Interviewer: A phenylalanine on a strand of this Amycolatopsis glyoxalase lies under a cluster of side chains from the starting antibody Fv.

The target is: MFLNSLDHYNIETDNLGSTVSFYRDVLGMTLGDRPALEVKGAWLCIAGHAVVHVNEVGENRVARTGPIDHVAFEAQDFEGLCRRLDELRIPYDTVDSRPRLPLRQVYVFDPNLIRLELNFRGD

The starting design is: VH: EVQLQESGPGLVKPGGSLSLSCAASGFTFSNQPMSWVRQTPERGLEWVAYITITGASYYAPSTVKGRFTVSRDNAKNTLYLQMNSLTSEDTAVYYCAAKLSTLDGIRVYWGQGTLVTVSS VL: DIQMTQSPASLSASVGDRVTITCRASENIRYYVAWYQQKPGKSPKLLVYNANKLAEGVPSRFSGSGSGTDFSLTISSLQPEDFATYYCQHHMLGPRTFGSGTKLEIK

Predicted structure:
């Protein structure tokens, strides 16, 4: 087997501050130790691993969406996350597949209109 | 089968108040956000209020702000709309609605509607 | 607040005609538009969601298209039962604004 895991995805944004604030302050990620690079940016970490890389660019890339519809994370505490999103007035949708599947999902958009799927399987 | 039933029609004088309810059955009410939508011939369908599964509420900004309150009682499977300071512009058929999102797609269920008349 | 601008306000057509109704969102909503049909005295019925997905039981003569801000609903061969009012709605998370409606009258 050549692949071990999905390492990260990269965002090129004209709004670095809002993007960082969303992943850090709404989703609870932490800032990582990003190497000094010519382009401004940030790395957002889960459990010490930088799963989201962000680079600041001069134009908004959101309108150039490819065939990737969304990105998904494993998540925990479905009710707590919904409550936090409500407190912050951040819109979201929910899907409850129980009892057919032991799965609930939350969908949100980041500031770049990237659709995020949060999956709650043991919650 | 999914069913939504609004409370019966109301006649209210301008400046008055009215409370609507919507009884839900056939789905797990506590797992679904709920909406109130109203309709007049002149304005068509107009969303009024939206309440999340945790009870956070959102309101149409220009027509109902500060006068209407949406709430839910998950133990009774009932959605409520409290309407205060009513004017003739609030005369409409009021619907409750639920959007059920599944792996198989989206289904939207509506009540039959209830007429609210605000008239002297 | 995302506004939905729907046109035309009314439309007359004959059985068998192809008709198209348009809707423009004030902001990019990707593909998150729904279309509803409403007949007099009835609750609205979902026809299309996510711009181009037909709801359960909807005839294949209905189709939706568009992305970003510009969307349309097309009826490829108009039938007598299609006399109704049609509404677009954005459903990209949170509050869900409707278009003003299109009344379709059959000549």
């Amino acid at each position: 087997m050549f692949l071990n895991s999905l390492d990260h995805y990269n965002i090129e944004t004209d709004n670095l501050g809002s993007t960082v604030s969303f992943y850090r302050d709404v989703l609870g990620m932490t800032l990582g130790d990003r190497p000094a690079l010519e382009v401004k940016g940030a790395w957002l970490c889960i459990a010490g691993h930088a799963v989201v890389h962000v680079n600041e660019v001069g134009e908004n890339r959101v309108a150039r969406t490819g065939p990737i519809d969304h990105v998904a994370f494993e998540a925990q505490d479905f009710e707590g996350l919904c409550r936090r999103l409500d407190e912050l007035r951040i819109p979201y949708d929910t899907v409850d597949s129980r009892p057919r599947l032991p799965l609930r999902q939350v969908y949100v958009f980041d500031p770049n209109l990237i659709r995020l799927e949060l999956n709650f399987r043991g919650d | 089968e999914v069913q939504l039933q609004e409370s019966g029609p109301g006649l209210v004088k301008p400046g008055g108040s009215l409370s609507l309810s919507c009884a839900a059955s056939g789905f797990t009410f506590s797992n679904q956000p709920m909406s109130w939508v109203r309709q007049t011939p002149e304005r068509g369908l107009e969303w009024v209020a939206y309440i999340t599964i945790t009870g956070a509420s959102y309101y149409a900004p220009s027509t109902v702000k500060g006068r209407f309150t949406v709430s839910r009682d998950n133990a009774k499977n009932t959605l409520y709309l409290q309407m205060n300071s009513l004017t003739s512009e609030d005369t409409a058929v009021y619907y409750c609605a639920a959007k059920l999102s599944t792996l198989d797609g989206i289904r939207v269920y509506w009540g039959q509607g209830t007429l609210v008349t605000v008239s002297s | 607040d995302i506004q939905m601008t729907q046109s035309p306000a009314s439309l007359s057509a004959s059985v068998g005609d192809r008709v198209t109704i348009t809707c423009r969102a004030s902001e990019n909503i990707r593909y998150y538009v729904a279309w509803y049909q409403q007949k007099p005295g009835k609750s609205p019925k979902l026809l299309v969601y996510n711009a181009n997905k037909l709801a359960e039981g909807v005839p294949s003569r209905f189709s939706g298209s568009g992305s970003g801000t510009d969307f349309s609903l097309t009826i490829s061969s108009l039938q007598p039962e299609d006399f109704a009012t049609y509404y677009c709605q954005h459903h990209m998370l949170g509050p869900r604004t409707f278009g003003s409606g299109t009344k379709l009258e059959i000549k």

How should we read what follows?

Designer: The structures and effects on binding may be plausible, but all are computed and none measured. Numbering runs sequentially along each chain. HC and LC mark the antibody's heavy and light chains; unmarked residues, like that Phe109, are the target's.

Interviewer: The first candidate changes LC asparagine 28 to tyrosine, in CDR-L1. The asparagine rests against Leu113. What happens?

Designer: The change is predicted to be helpful, giving a new running best. The tyrosine lies against Arg64, whose long side chain probably suits an aromatic face. In CDR-H3, HC Ser101 and HC Leu103 also gain backbone hydrogen bonds to Asp96 and Ser97.

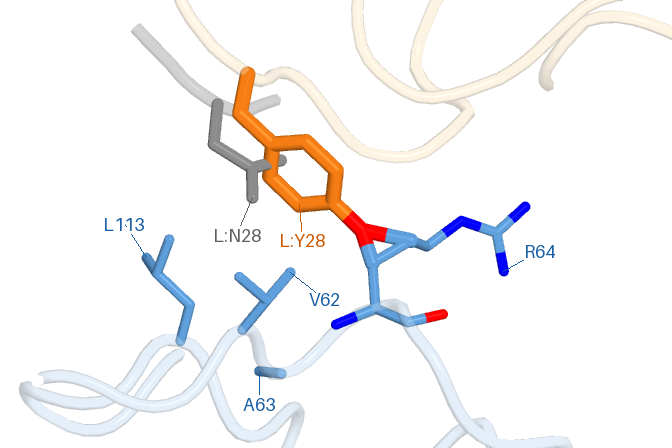
LC asparagine 28 to tyrosine near Arg64 and Leu113, with the old side chain gray, the new one orange and target residues blue. Each close-up shows one of several predicted models, with close polar atoms joined by dashes; only those that persist from model to model count as bonds in the text.

Interviewer: What about HC asparagine 31 to aspartate with HC serine 101 to aspartate? Both hydrogen-bond to Asp96, the serine through its backbone, and the serine also touches Val95.

Designer: Together they are predicted to be harmful. HC Asp31 gains a salt bridge to Arg98 but sits near the like-charged Asp96, while HC Asp101 loses the backbone bond. Repulsion may outweigh the new bridge.

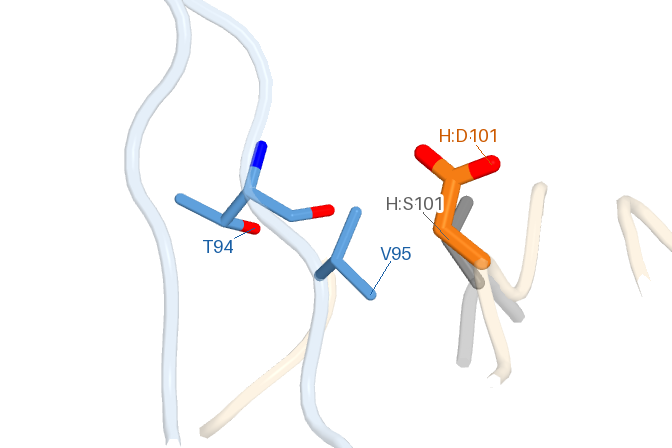
HC serine 101 to aspartate, beside Thr94 and Val95.

Interviewer: And LC arginine 96 to alanine, in CDR-L3? In the running best, the arginine only grazes Asp93.

Designer: That is predicted to be harmless, though without gain, so the arginine stays. Alanine makes no lasting contact, and HC Ser101 switches to bonding with Asp93, which may compensate.

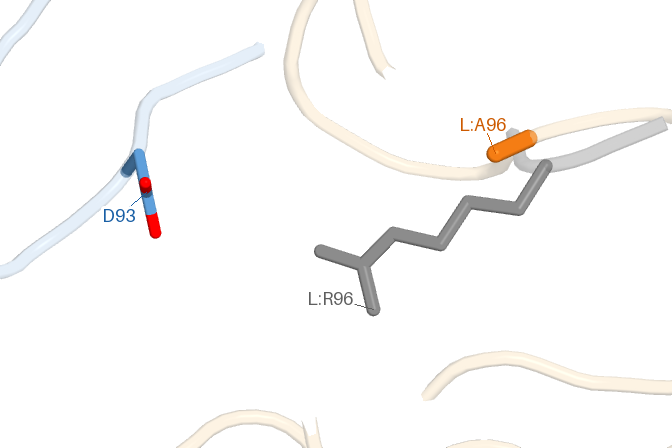
LC arginine 96 to alanine, with Asp93.

Interviewer: Take LC tyrosine 31 to tryptophan with LC leucine 93 to asparagine. The tyrosine touches and hydrogen-bonds to Asp69; the leucine covers Pro91 and Phe109.

Designer: This pair is predicted to be very harmful. Tryptophan keeps the Asp69 contacts, and asparagine even adds a bond to the Tyr107 backbone. However, a polar amide may suit that hydrophobic patch poorly, and CDR-H3 loses its backbone bonds to Asp96 and Ser97.

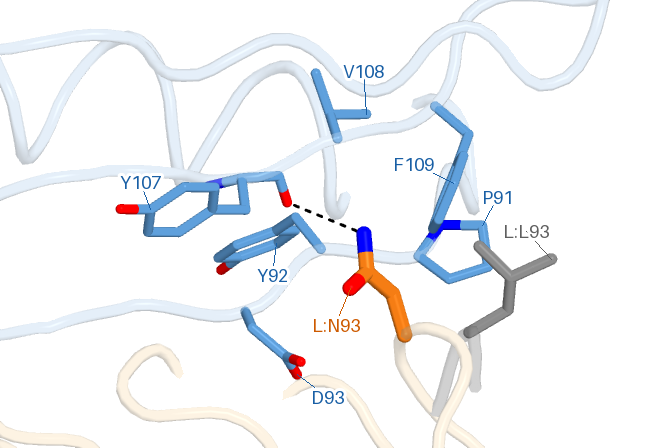
LC leucine 93 to asparagine, among Pro91, Tyr92, Asp93, Tyr107 and Phe109.

Interviewer: HC Thr52, in CDR-H2, hydrogen-bonds to Asp86, and LC Tyr28 leans on Arg64. How do HC threonine 52 to valine and LC tyrosine 28 to arginine fare?

Designer: The combination is predicted to be harmful. Valine has threonine's shape without the hydroxyl, so that bond disappears, and the new arginine puts positive charge beside Arg64. Either could account for the loss.

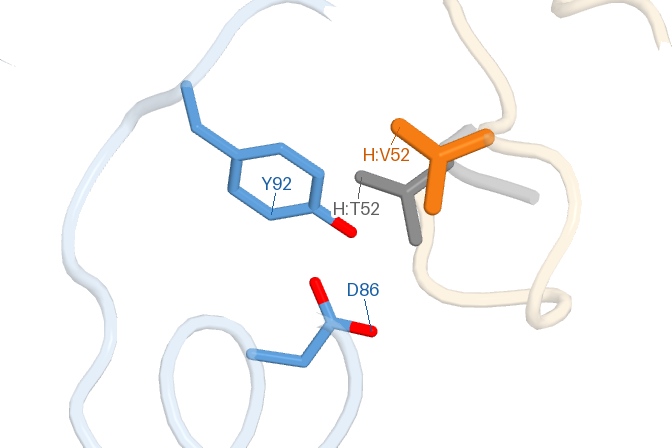
HC threonine 52 to valine, near Asp86 and Tyr92.

Interviewer: Suppose we change HC threonine 52 to methionine, at that same Asp86 contact, and LC arginine 30 to glutamine. The arginine bonds to the backbones of Asp69 and Leu113 and lies on Phe109.

Designer: These are predicted to be severely harmful. Methionine settles against Tyr92 instead, and glutamine merely brushes Thr65 and Asp69. Losing hydrogen bonds on both chains is the likely cost.

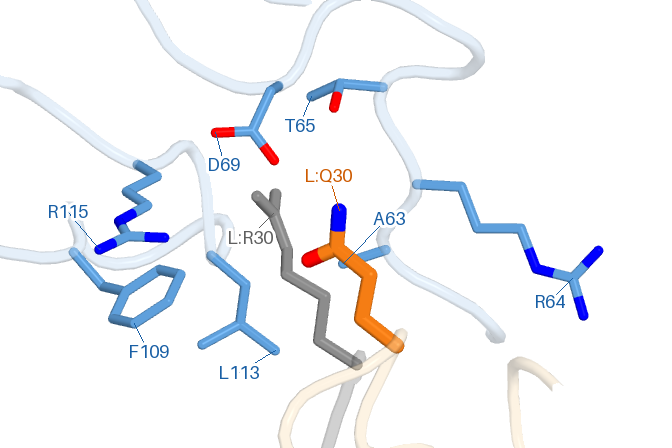
LC arginine 30 to glutamine, with Thr65, Asp69, Phe109 and Leu113.

Interviewer: Now HC threonine 54 to arginine, alongside LC tyrosine 31 to tryptophan at the Asp69 contact. This threonine sits against Cys82 and Arg83 and bonds to Asp86.

Designer: The pairing is predicted to be strongly harmful. The arginine gives up the Asp86 bond and brings like charge close to Arg83, a plausible penalty. Tryptophan still holds Asp69, but CDR-H3 again loses its backbone bonds, so the tryptophan may share the blame.

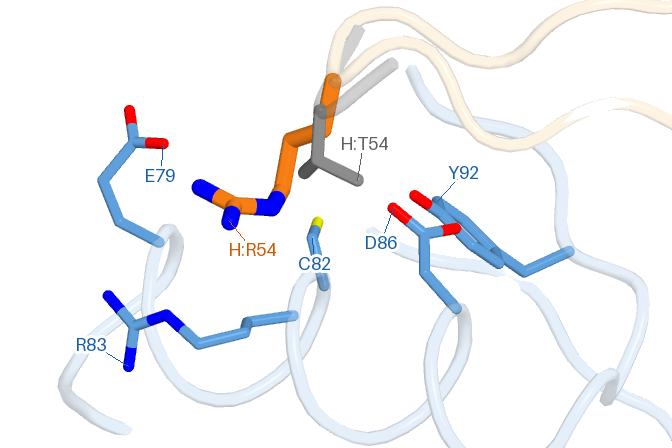
HC threonine 54 to arginine, beside Cys82, Arg83 and Asp86.

Interviewer: What if HC threonine 54 to arginine comes with LC arginine 30 to tyrosine? The old residues bond to Asp86 and to the Asp69 and Leu113 backbones, respectively.

Designer: That too is predicted to be very harmful. The complex has no reliably modelled arrangement, so the new contacts are unknown. Removing both anchors may leave too little to position the antibody.

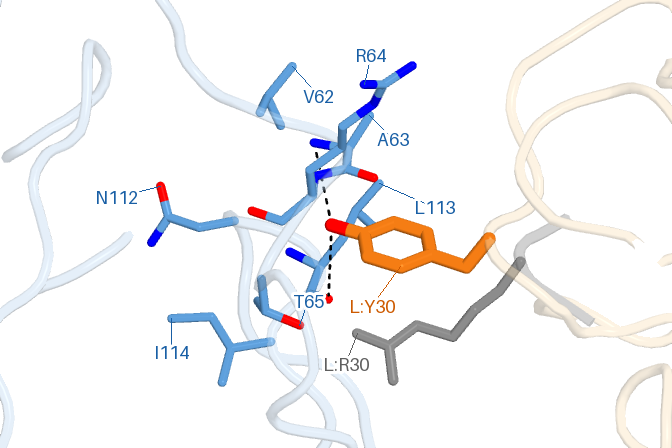
LC arginine 30 to tyrosine, with Arg64, Thr65 and Leu113 nearby.

Interviewer: How about HC isoleucine 53 to phenylalanine? The isoleucine nestles against Phe78.

Designer: The swap is predicted to be harmless, and the running best stands. The ring touches Cys82 as well as Phe78, so this helical patch seems to accept extra hydrophobic bulk without rewarding it.

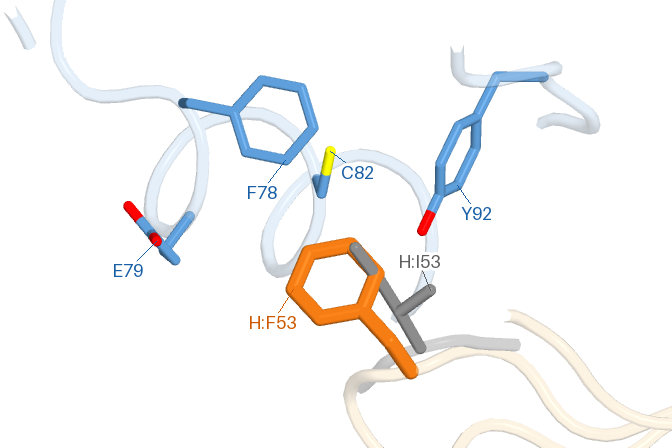
HC isoleucine 53 to phenylalanine, next to Phe78 and Cys82.

Interviewer: Consider HC threonine 102 to proline with LC tyrosine 32 to asparagine. The threonine skims Val95 through Ser97; the tyrosine lies against Phe109 and Arg115, hydrogen-bonding to the latter.

Designer: This candidate is predicted to be harmful. Asparagine hardly reaches either partner, proline makes no stable contact, and the CDR-H3 backbone bonds go. Lost packing, a reshaped loop or both could be responsible.

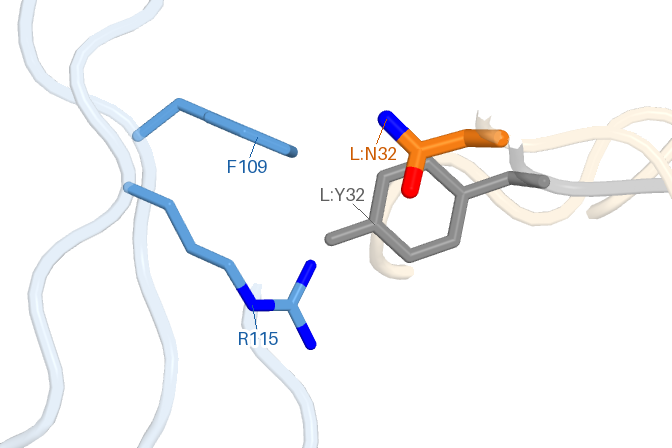
LC tyrosine 32 to asparagine, facing Phe109 and Arg115.

Interviewer: And LC tyrosine 32 to phenylalanine, at those same contacts, with LC glycine 94 to proline? The glycine scarcely meets Pro91.

Designer: The two are predicted to be helpful, and both enter the running best. Phenylalanine keeps the packing, while LC Tyr31 takes over the hydrogen bond to Arg115. The proline rests on Pro91 and may stiffen CDR-L3, though neither change can be credited alone.

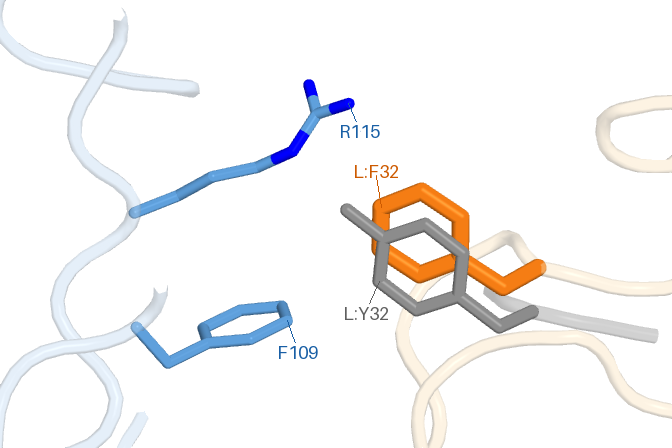
LC tyrosine 32 to phenylalanine, with Phe109 and Arg115.

Interviewer: From there, what of LC phenylalanine 32 to methionine and LC arginine 96 to tyrosine? The ring contacts Phe109 and Arg115, and the arginine now forms a salt bridge with Asp93.

Designer: They are predicted to be harmless but no improvement, so neither is kept. Methionine preserves both contacts, suggesting that nonpolar bulk matters more than a ring. The tyrosine only grazes Asp93, so that bridge looks dispensable.

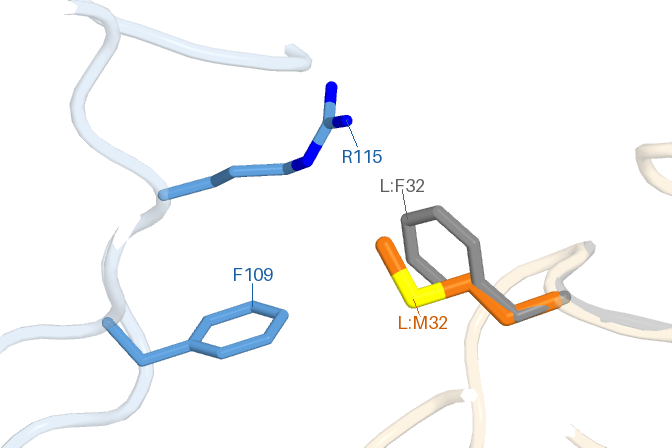
LC phenylalanine 32 to methionine, against Phe109 and Arg115.

Interviewer: HC Gly55 has no consistent contact with the target. What does HC glycine 55 to arginine do?

Designer: It is predicted to be harmless and is not adopted. The arginine finds no partner either, probably remaining in solvent.

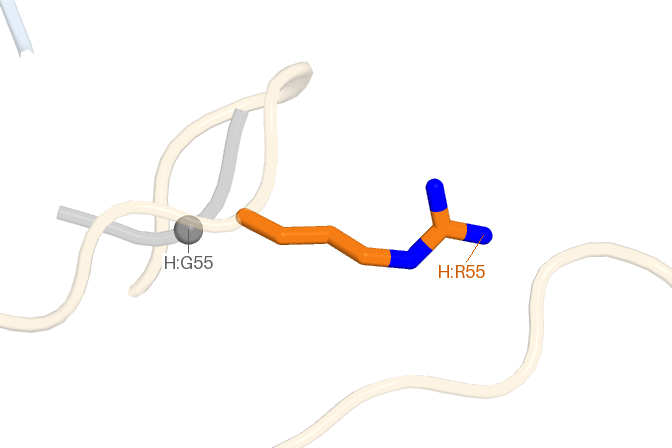
HC glycine 55 to arginine, with no target residue close enough to draw.

Interviewer: Then there is HC alanine 56 to valine with LC leucine 93 to aspartate. The alanine touches Asp86, and the leucine covers Pro91 and Phe109.

Designer: Jointly, they are predicted to be highly harmful. Valine still touches Asp86, but aspartate loses Phe109. As with asparagine here, a polar group on a hydrophobic patch is suspect, although neither comes without another change.

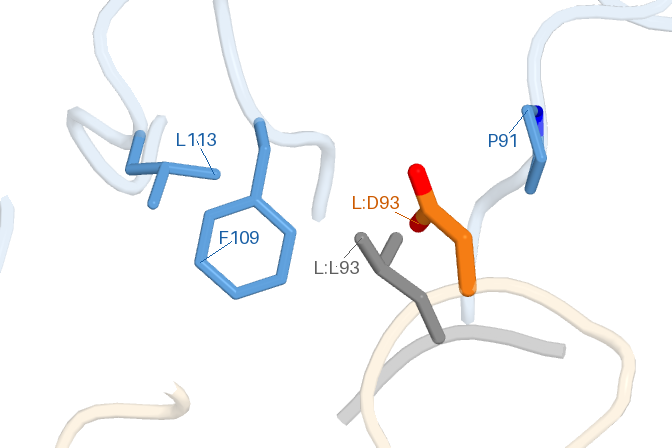
LC leucine 93 to aspartate, near Pro91, Phe109 and Leu113.

Interviewer: What about HC serine 57 to histidine? The serine makes a backbone hydrogen bond with Arg89.

Designer: Histidine is predicted to be harmless, leaving the running best unchanged. It barely reaches Arg89, and HC Tyr58 slips off that residue too, so this edge may contribute little.

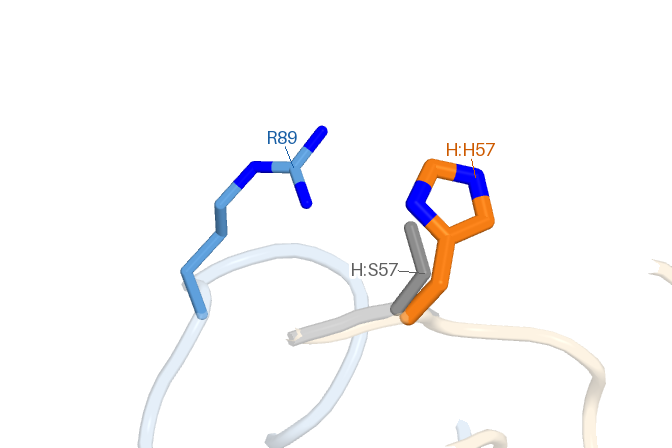
HC serine 57 to histidine, beside Arg89.

Interviewer: And HC leucine 103 to phenylalanine? It bonds to Ser97 through its backbone and touches both Ser97 and the target's own Leu103.

Designer: This is also predicted to be harmless, and the leucine stays. The bond survives, while the ring trades the target's Leu103 for Arg100 and Leu101, apparently an even exchange.

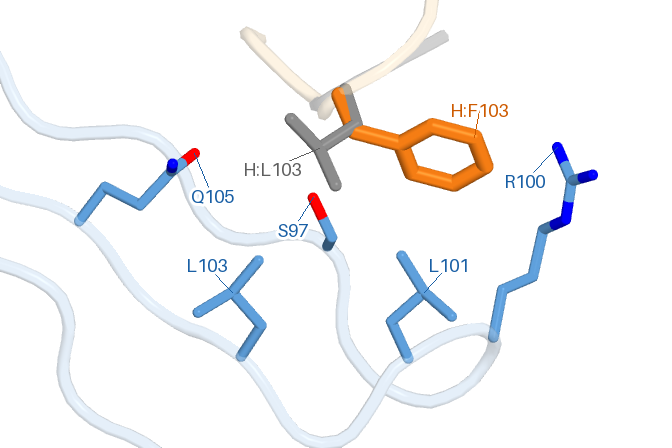
HC leucine 103 to phenylalanine, among the target's Ser97, Arg100, Leu101 and Leu103.

Interviewer: How do HC proline 33 to phenylalanine and HC aspartate 104 to proline fare? The CDR-H1 proline just brushes Thr94, and the aspartate forms a salt bridge with Arg100.

Designer: The pair is predicted to be helpful and becomes the running best. Phenylalanine packs against Tyr92 and Thr94, perhaps filling unused space. The new proline gives up the salt bridge but may steady CDR-H3, where HC Leu103 now reaches Leu101. Their separate contributions are unknown.

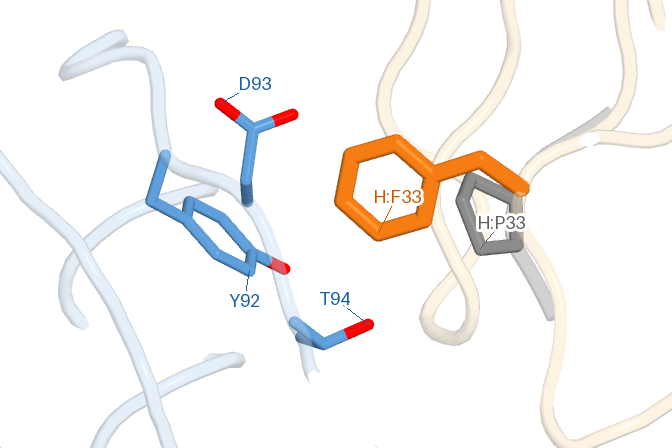
HC proline 33 to phenylalanine, with Tyr92, Asp93 and Thr94.

Interviewer: Which design comes out best overall?

Designer: That one, carrying LC Tyr28, LC Phe32, LC Pro94, HC Phe33 and HC Pro104. It is predicted to bind far better than the start, with a confidently modelled interface.

Its sequence is: VH: EVQLQESGPGLVKPGGSLSLSCAASGFTFSNQFMSWVRQTPERGLEWVAYITITGASYYAPSTVKGRFTVSRDNAKNTLYLQMNSLTSEDTAVYYCAAKLSTLPGIRVYWGQGTLVTVSS VL: DIQMTQSPASLSASVGDRVTITCRASEYIRYFVAWYQQKPGKSPKLLVYNANKLAEGVPSRFSGSGSGTDFSLTISSLQPEDFATYYCQHHMLPPRTFGSGTKLEIK

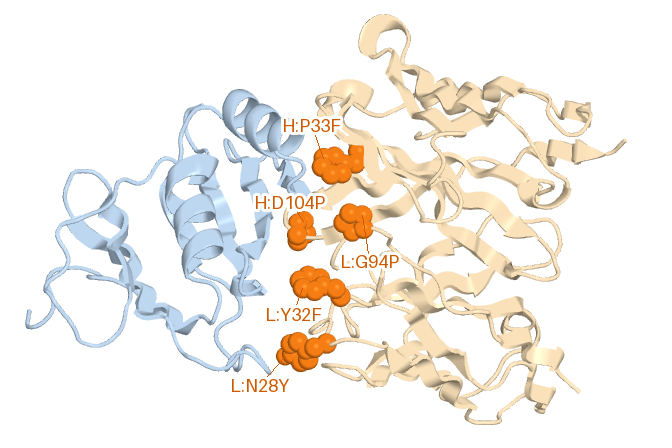
The whole final complex, with the target pale blue, the binder pale orange and side chains that differ from the start as orange spheres.

Interviewer: So what does this target want from a binder?

Designer: The predictions favor hydrophobic cover held in place by hydrogen bonds, though much of the evidence comes from paired changes. Over Phe109 and Pro91, they favor LC Leu93, LC Pro94 and a bulky nonpolar residue at LC 32. Aromatics suit LC 28, against Arg64, and HC 33, against Tyr92 and Thr94.

For the hydrogen bonds, they favor small hydroxyl side chains at HC 52 and 54 facing Asp86, LC Arg30 reaching the Asp69 and Leu113 backbones, and LC Tyr31 at Asp69. HC Asn31 and the CDR-H3 backbone hold Asp96 and Ser97. There is latitude at HC 53, 55, 57 and 103, and the salt bridges to Asp93 and Arg100 appear expendable.

They disfavor tryptophan at LC 31, at least in combination, small polar side chains over Phe109, negative charge beside Asp96, and positive charge beside Arg64 or Arg83.